The target is a tetratricopeptide repeat protein from Pseudomonadota.

Target sequence: DNADIYNSRCWLRATTGTDLKGALEDCNNSLKLKPDEANTLDSRGLVNTKLGLYDKAVADYSAALKLKETAGALYGRGLAKRLGGDKEGGDIDIARAVKIDANVGKDYSSYGL

Starting minibinder: MSETTKIIIDIIKLILIVVKKIIKKIKEVGGKKAYKEYKQQVKRHGARIADPIILEIHKELAKLLKGDDKDDNN

Structure prediction before any mutation:
Amino acid sequence: DNADIYNSRCWLRATTGTDLKGALEDCNNSLKLKPDEANTLDSRGLVNTKLGLYDKAVADYSAALKLKETAGALYGRGLAKRLGGDKEGGDIDIARAVKIDANVGKDYSSYGL
Amino acid sequence: MSETTKIIIDIIKLILIVVKKIIKKIKEVGGKKAYKEYKQQVKRHGARIADPIILEIHKELAKLLKGDDKDDNN
Repeated sequence: DNADIYNSRCWLRATTGTDLKGALEDCNNSLKLKPDEANTLDSRGLVNTKLGLYDKAVADYSAALKLKETAGALYGRGLAKRLGGDKEGGDIDIARAVKIDANVGKDYSSYGL
Repeated sequence: MSETTKIIIDIIKLILIVVKKIIKKIKEVGGKKAYKEYKQQVKRHGARIADPIILEIHKELAKLLKGDDKDDNN
């Protein structure tokens, strides 16, 4: 399905740092086809974080977490919160993420964050 | 060419970027450490990449870095 392929390109564009605007469009197209996909919401959160759109990133990660609690989404929301000025809320999210998966910070370092 | 085909071509190009980064990492930190880091990334990419073809490509890339890996108890 095109939703899965758009999600794949969004994630790859986001994690490699190539064409963040295209990544945003890909994630939007994927969500249009499958609106409640936690993975795609997580991917759009990463794109928005890299674009400096921290409020939108927090919203996307929060929507993903409402569907499925993952270390990646918690860590991402934590980073976006910190970058957007909410360091205390961000640190709470990061601590929860690391408790679930101690290696999640390394994953985010590999994404260039 | 269909939209799906164009997107798949873009995905292949993006995977080649990942391969280039892995090769650079091997030169910087050695094959065993680079492989361990990439194996973890493939596991997480597989959880986020729903297309079976792309998932299989990521798994094959991890095998190319495996050289020294003894995860299969042999």

All structures and binding changes here come from a computational model judging predicted interfaces, and none is measured.

## Candidate 1: I7L/L14E/I17E

Computed for I7L/L14E/I17E: weaker binding than the starting design, which remains the current lead. All three positions are on the binder's first helix. I7 packs against target I5, Y6 and R9, L14 against target L12, R13 and T18, and I17 against target T16. The mutant has no reliable docked position. Putting charges into this greasy stripe is a plausible cause, but the mutations aren't tested separately.

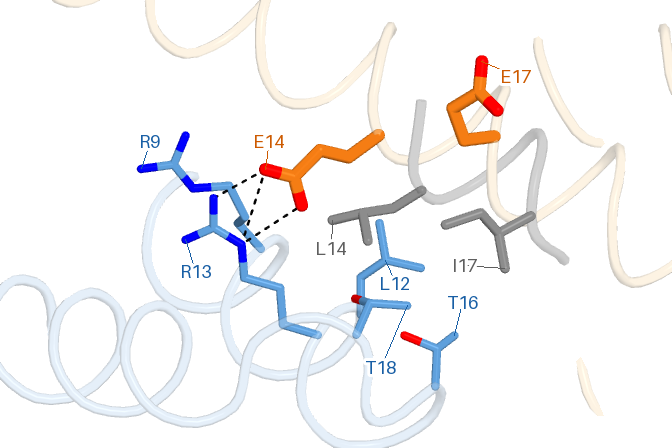
L14E and I17E near target R9, L12, R13, T16 and T18, with old side chains gray, new ones orange and target residues blue. The close-ups each come from a single predicted structure, whose polar contacts are dashed; the text goes by what most predictions agree on, which may be fewer bonds.

## Candidate 2: Q41L

Introducing Q41L leaves predicted affinity about unchanged, and the mutation isn't kept. On binder helix 2, the glutamine only grazes target S110, and the leucine only grazes target D107. Neither seems to contribute much in this pose.

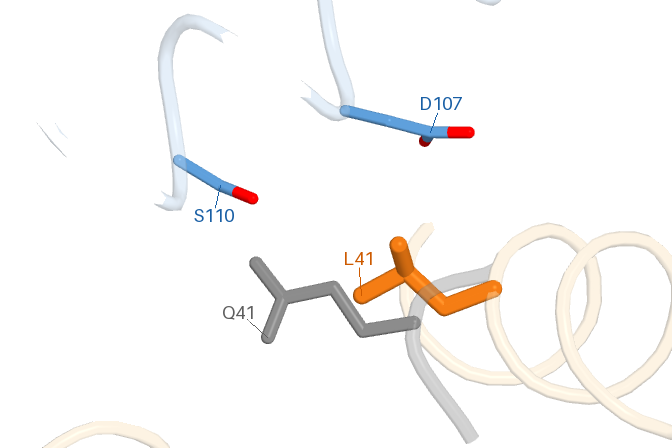
Q41L beside target D107 and S110.

## Candidate 3: I22F/V29T/K59E

The I22F/V29T/K59E change seems to help predicted binding, and this becomes the current lead. Binder positions 22 and 29 are in helix 1 and 59 is in helix 3. None touches the target consistently before or after, so the contacts don't explain the gain or single out a mutation.

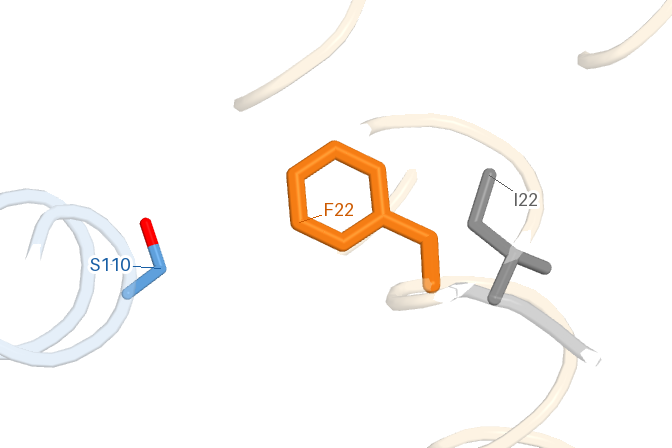
I22F with target S110.

## Candidate 4: E37Y

E37Y is a predicted loss for binding and is dropped. E37, on binder helix 2, brushes target K106, while the tyrosine brushes target K106, D107 and S110 without settling against any of them. Removing a negative charge near the lysine may cost more than the ring gives back.

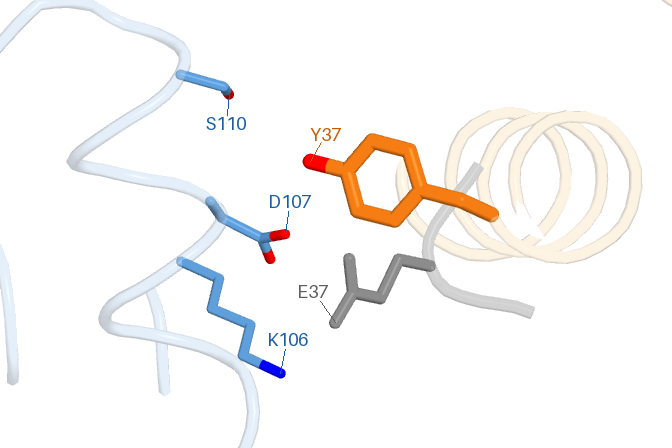
E37Y near target K106, D107 and S110.

## Candidate 5: P52I

P52I leaves the binder's modelled hold on the target much tighter, and it joins the current lead. Neither residue at this helix 3 position makes a lasting target contact, but the interface shifts elsewhere. Binder I11 gains packing on target I5, binder Q41 a hydrogen bond to target Y111, and binder R44 packing on target A71, while binder L14 loses target R13. Proline lacks the backbone NH used in helical hydrogen bonding, so replacing it may reshape or steady helix 3 and seat the binder better.

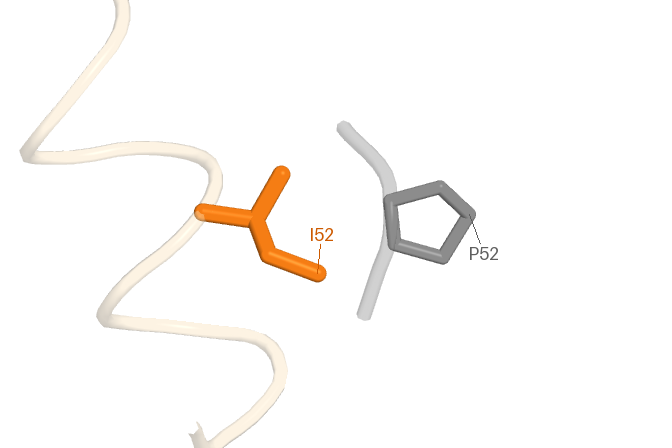
P52I, with the old binder laid onto the new pose.

## Candidate 6: I11Y/R48Y/I49H

Relative to the current lead, I11Y/R48Y/I49H probably binds far worse, and it is discarded. Binder I11 packs on target I5 and R9, and binder I49, in helix 3, packs on target D4 and hydrogen-bonds through its backbone to target S8.

In the binder loop just before it, R48 lies against target S8, W11 and N39, hydrogen-bonds to the N39 backbone and S43, and forms a salt bridge with D42. Tyrosine can't supply that charge, which may be part of why the model cannot place this mutant with confidence.

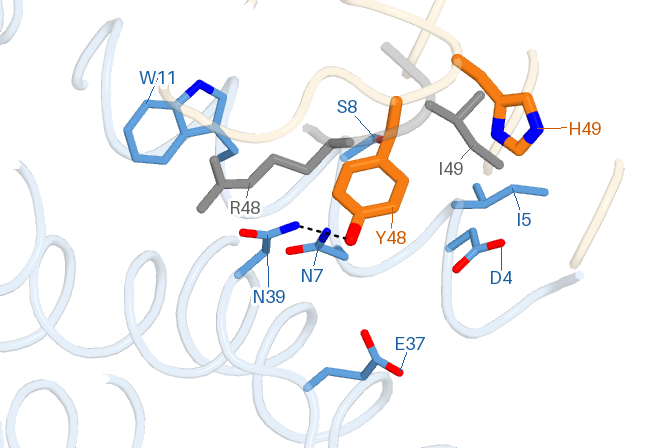
R48Y and I49H near target D4, I5, N7, S8, W11 and N39.

## Candidate 7: A47G

Computed for A47G: tighter binding, so it is carried into the current lead. This binder loop residue keeps its backbone hydrogen bond to target N39. Binder L14 regains target R13, while binder R44 loses target A71 and binder A50 loses target L12. That trade doesn't obviously explain the gain. Glycine allows backbone angles that other residues find costly, so it may let the loop sit with less strain.

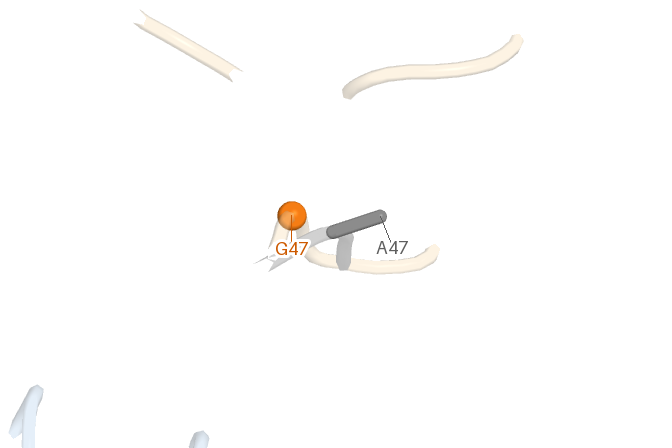
A47G in close-up, with no target residue near enough to draw.

## Candidate 8: I54F

Introducing I54F sharply decreases predicted affinity, so I54 stays. On binder helix 3, the isoleucine scarcely reaches target L12, whereas the phenylalanine packs against it. Binder I11 and I15 also gain L12, and I11 gains target S8. However, binder I17 leaves target T16, and binder Q41 loses target D107 and Y111. The ring may shift the binder toward L12 at the expense of the interface's edges.

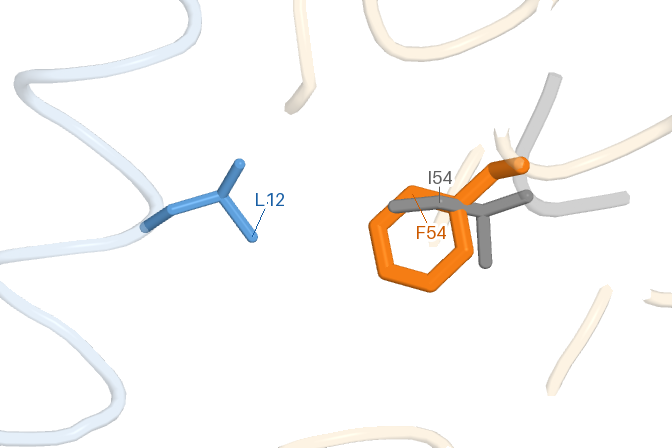
I54F against target L12.

## Candidate 9: D10A

The D10A change seems to hurt predicted binding badly and isn't kept. D10, on binder helix 1, packs against target R9 and forms salt bridges with target R9 and R13. With alanine there, no dependable complex emerges. Since this is a lone mutation, it is good evidence that the model relies on a carboxylate between those arginines.

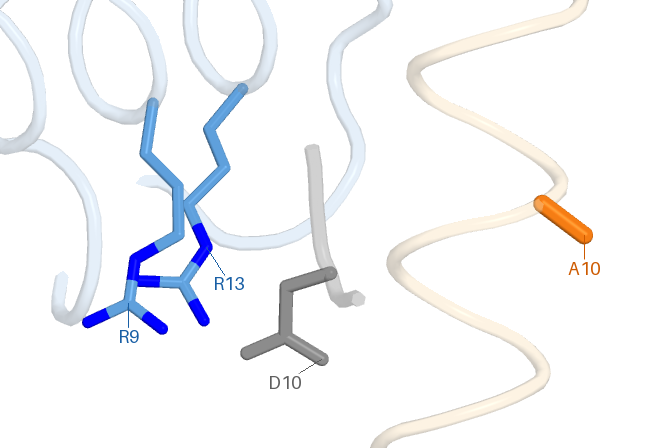
D10A with target R9 and R13, the variant laid onto the earlier design's pose.

## Candidate 10: L14N/R44K/H45F

L14N/R44K/H45F is a large predicted loss for binding and is set aside. Binder L14 covers target L12 and R13. On binder helix 2, R44 forms salt bridges with target D101 and D107, packs along D101, N103 and V104, and makes a backbone hydrogen bond with G72. Binder H45 nestles among target W11, G72, D107, Y108 and Y111, hydrogen-bonding to D107 and Y111.

The mutant's placement is uncertain. Asparagine is polar, lysine lacks arginine's broad hydrogen-bonding head, and a phenyl ring lacks histidine's nitrogens, so any of the three could contribute.

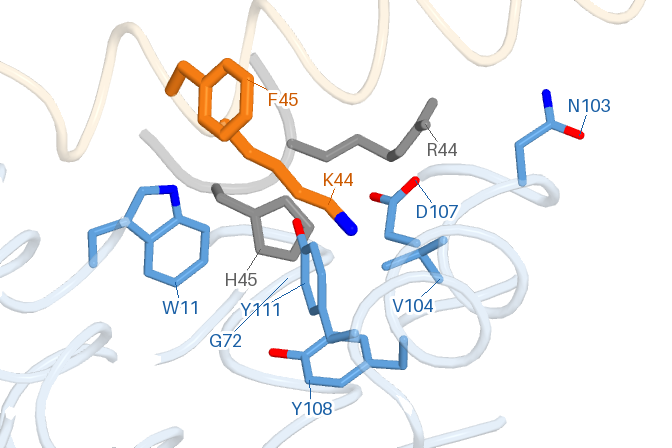
R44K and H45F near target W11, G72, V104, D107, Y108 and Y111, the variant laid onto the earlier design's pose.

## Candidate 11: I7V

I7V leaves the predicted hold about as it was, and the current lead keeps I7. The shorter valine still packs on target I5 and R9 but no longer reaches target Y6, which suggests that contact is dispensable.

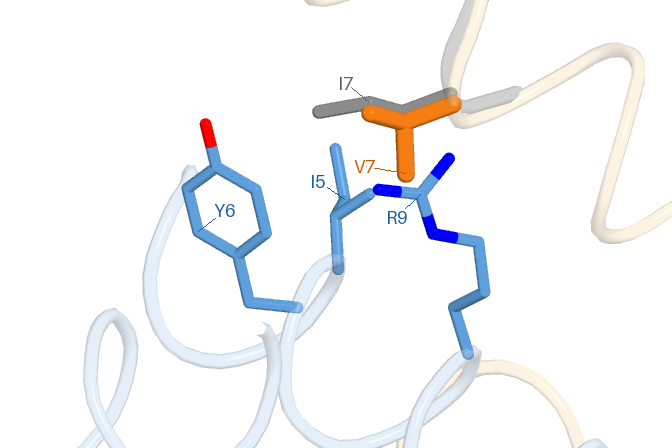
I7V beside target I5, Y6 and R9.

## Candidate 12: Q41E/H45L/R48W

Relative to the current lead, Q41E/H45L/R48W probably binds much worse, and it goes no further. The model finds no convincing way to dock it. Binder Q41 normally rests on target D107 and hydrogen-bonds to Y111, so glutamate would bring like charges together. Leucine can't make binder H45's hydrogen bonds, and tryptophan can't replace binder R48's salt bridge to target D42. Their separate costs are unknown.

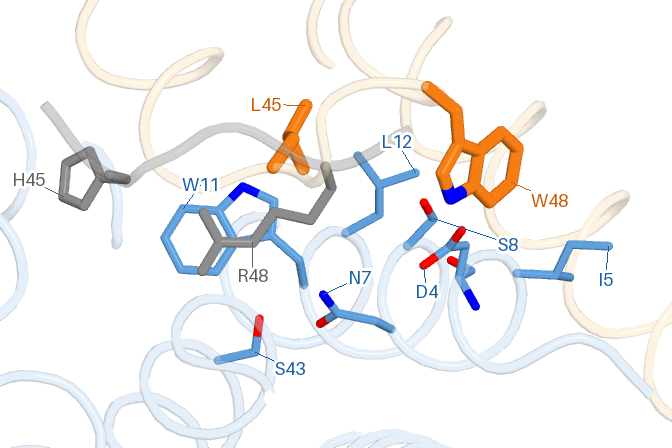
H45L and R48W near target N7, S8, W11, L12 and S43, the variant laid onto the earlier design's pose.

## Candidate 13: I7T/Q41I/G46Q

Computed for I7T/Q41I/G46Q: weaker binding, so none of these is kept. Binder T7 holds on to target I5 and R9 and adds a hydrogen bond to R9, but loses Y6. Binder I41 still touches target D107 but can't hydrogen-bond to Y111. In the binder loop, Q46 keeps the backbone bond to target N39 and adds packing on N39, K68 and T70, while R48 picks up target N7.

The new contacts evidently don't compensate. Valine also loses target Y6 without a penalty, so likelier causes are threonine's polarity, the missing Y111 bond or a less flexible loop.

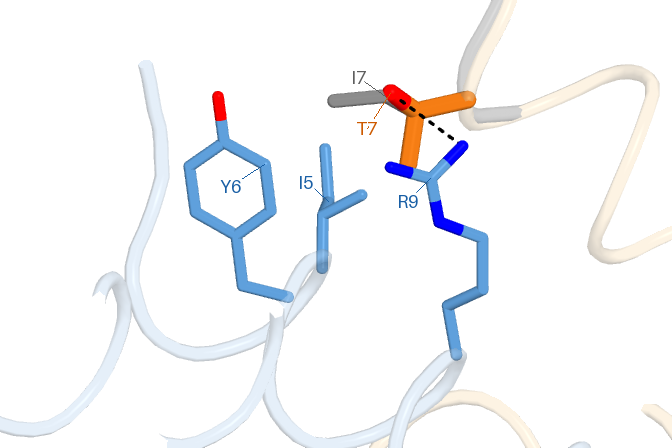
I7T beside target I5, Y6 and R9.

## Candidate 14: H45F

Introducing H45F alone greatly decreases predicted affinity, so the histidine stays. The phenylalanine still touches target W11 and Y111, but trades target G72, D107 and Y108 for L12 and T15, and histidine's hydrogen bonds are gone. Binder I11 and I15 gain target L12, and binder E37 forms a salt bridge with target K106. Meanwhile binder I17 and Q41 lose their contacts, much as with I54F. This pocket appears to need a ring that can hydrogen-bond.

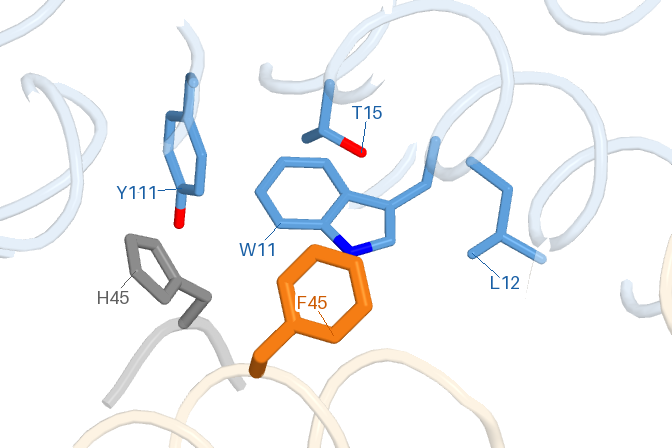
H45F with target W11, L12, T15 and Y111, the old binder laid onto the new pose.

## Candidate 15: L14K/I17V/K21M

The L14K/I17V/K21M change seems to hurt predicted binding severely, and it is dropped. In helix 1 of the current lead, L14 packs on target L12 and R13, I17 packs on target T16, and K21 has no persistent contact. The mutant yields no trustworthy pose. Lysine would put a positive charge beside target R13, a plausible culprit, though L14 is only ever mutated alongside other residues.

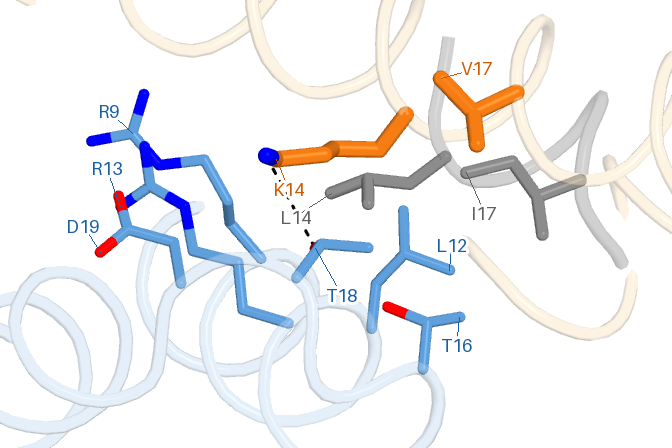
L14K and I17V near target R9, L12, R13, T16 and T18.

## Candidate 16: T4H

T4H is roughly binding-neutral in the prediction and isn't adopted. Near the start of binder helix 1, the threonine skims target I5, and the histidine skims target N2 and I5. The position seems too peripheral for this swap to matter.

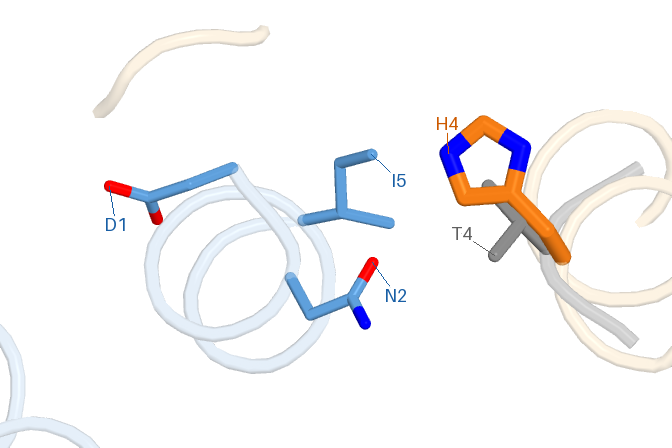
T4H near target D1, N2 and I5.

## Candidate 17: I11Y

I11Y leaves the modelled hold far looser, so I11 stays. Binder I11 fits against target I5 and R9, and with tyrosine the model can't settle on a binding mode. The long, rigid ring is probably too bulky here. This mutation alone could account for the result of candidate 6, which therefore says little about R48Y or I49H.

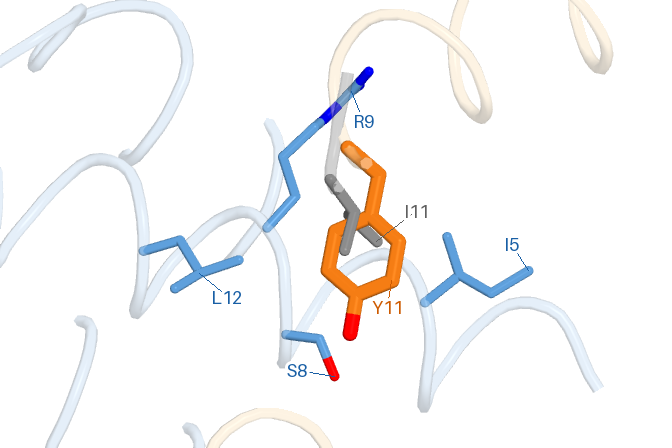
I11Y near target I5, S8, R9 and L12.

## Candidate 18: I49V

Relative to the current lead, I49V probably binds about the same, and it isn't carried forward. At the start of binder helix 3, valine preserves the packing on target D4 and adds a backbone hydrogen bond to target S8. Isoleucine's extra carbon appears unnecessary.

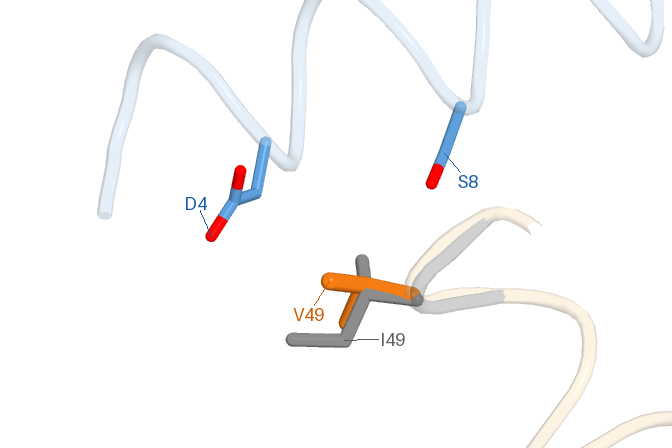
I49V with target D4 and S8.

## Candidate 19: G47E

Computed for G47E: much weaker binding, so the glycine stays. The backbone hydrogen bond to target N39 fades to a glancing touch. Binder Q41 loses its bond to target Y111, and binder R44 loses its backbone bond with target G72 and its packing on D101. Binder I8 gains target I5, and binder I11 and I15 gain target L12, without making up for it. Glycine beats both alanine and glutamate, suggesting that this turn has little tolerance for a side chain.

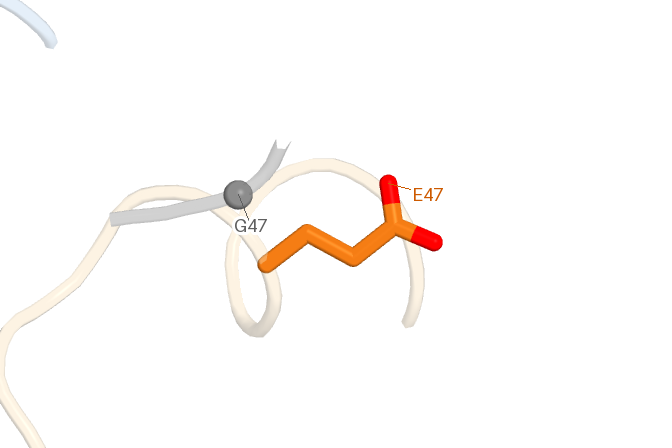
G47E in close-up, with no target residue close enough to show.

## The final design

The best design overall is candidate 7, carrying I22F/V29T/A47G/P52I/K59E. It has a confidently modelled interface and is predicted to bind far better than the start.

Final sequence: MSETTKIIIDIIKLILIVVKKFIKKIKETGGKKAYKEYKQQVKRHGGRIADIIILEIHEELAKLLKGDDKDDNN

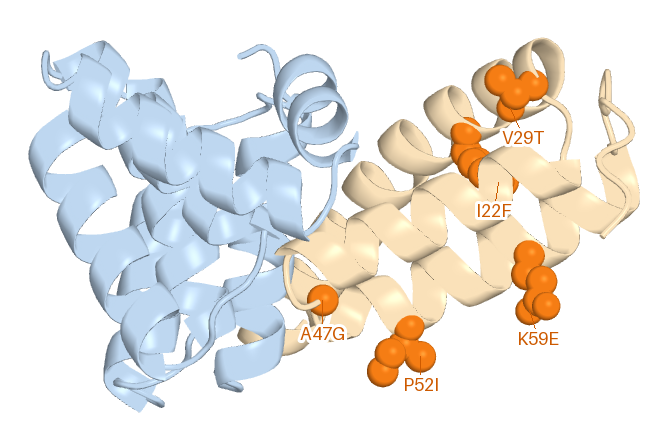
The whole final complex, with the target pale blue, the binder pale orange and side chains that differ from the start as orange spheres.

On binder helix 1, the predictions favor an acid at position 10, facing target R9 and R13, within an aliphatic stripe of I7, I11, L14 and I17 covering target I5, R9, L12 and T16. Valine is tolerated at 7, but tyrosine is disfavored at 11.

On helix 2 and the following loop, they favor polar side chains with specific partners: binder H45 bonding to target D107 and Y111, R44 pairing with target D101 and D107, R48 with target D42, and Q41 reaching target Y111. H45 has the most direct support, since R44, R48 and the Q41 bond are tested only in combinations. Glycine is preferred at binder position 47, where the backbone meets target N39. In helix 3, isoleucine or valine suits position 49, and isoleucine is strongly preferred to proline at 52, despite making no steady contact.

The predictions argue against neutralizing D10, adding aromatic bulk at binder positions 11, 37 or 54, and replacing H45 with a nonpolar residue. More tentatively, they disfavor polar or charged residues at 14. Extra packing on target L12 is no reason to keep a mutation when it costs the contacts around target D107 and Y111.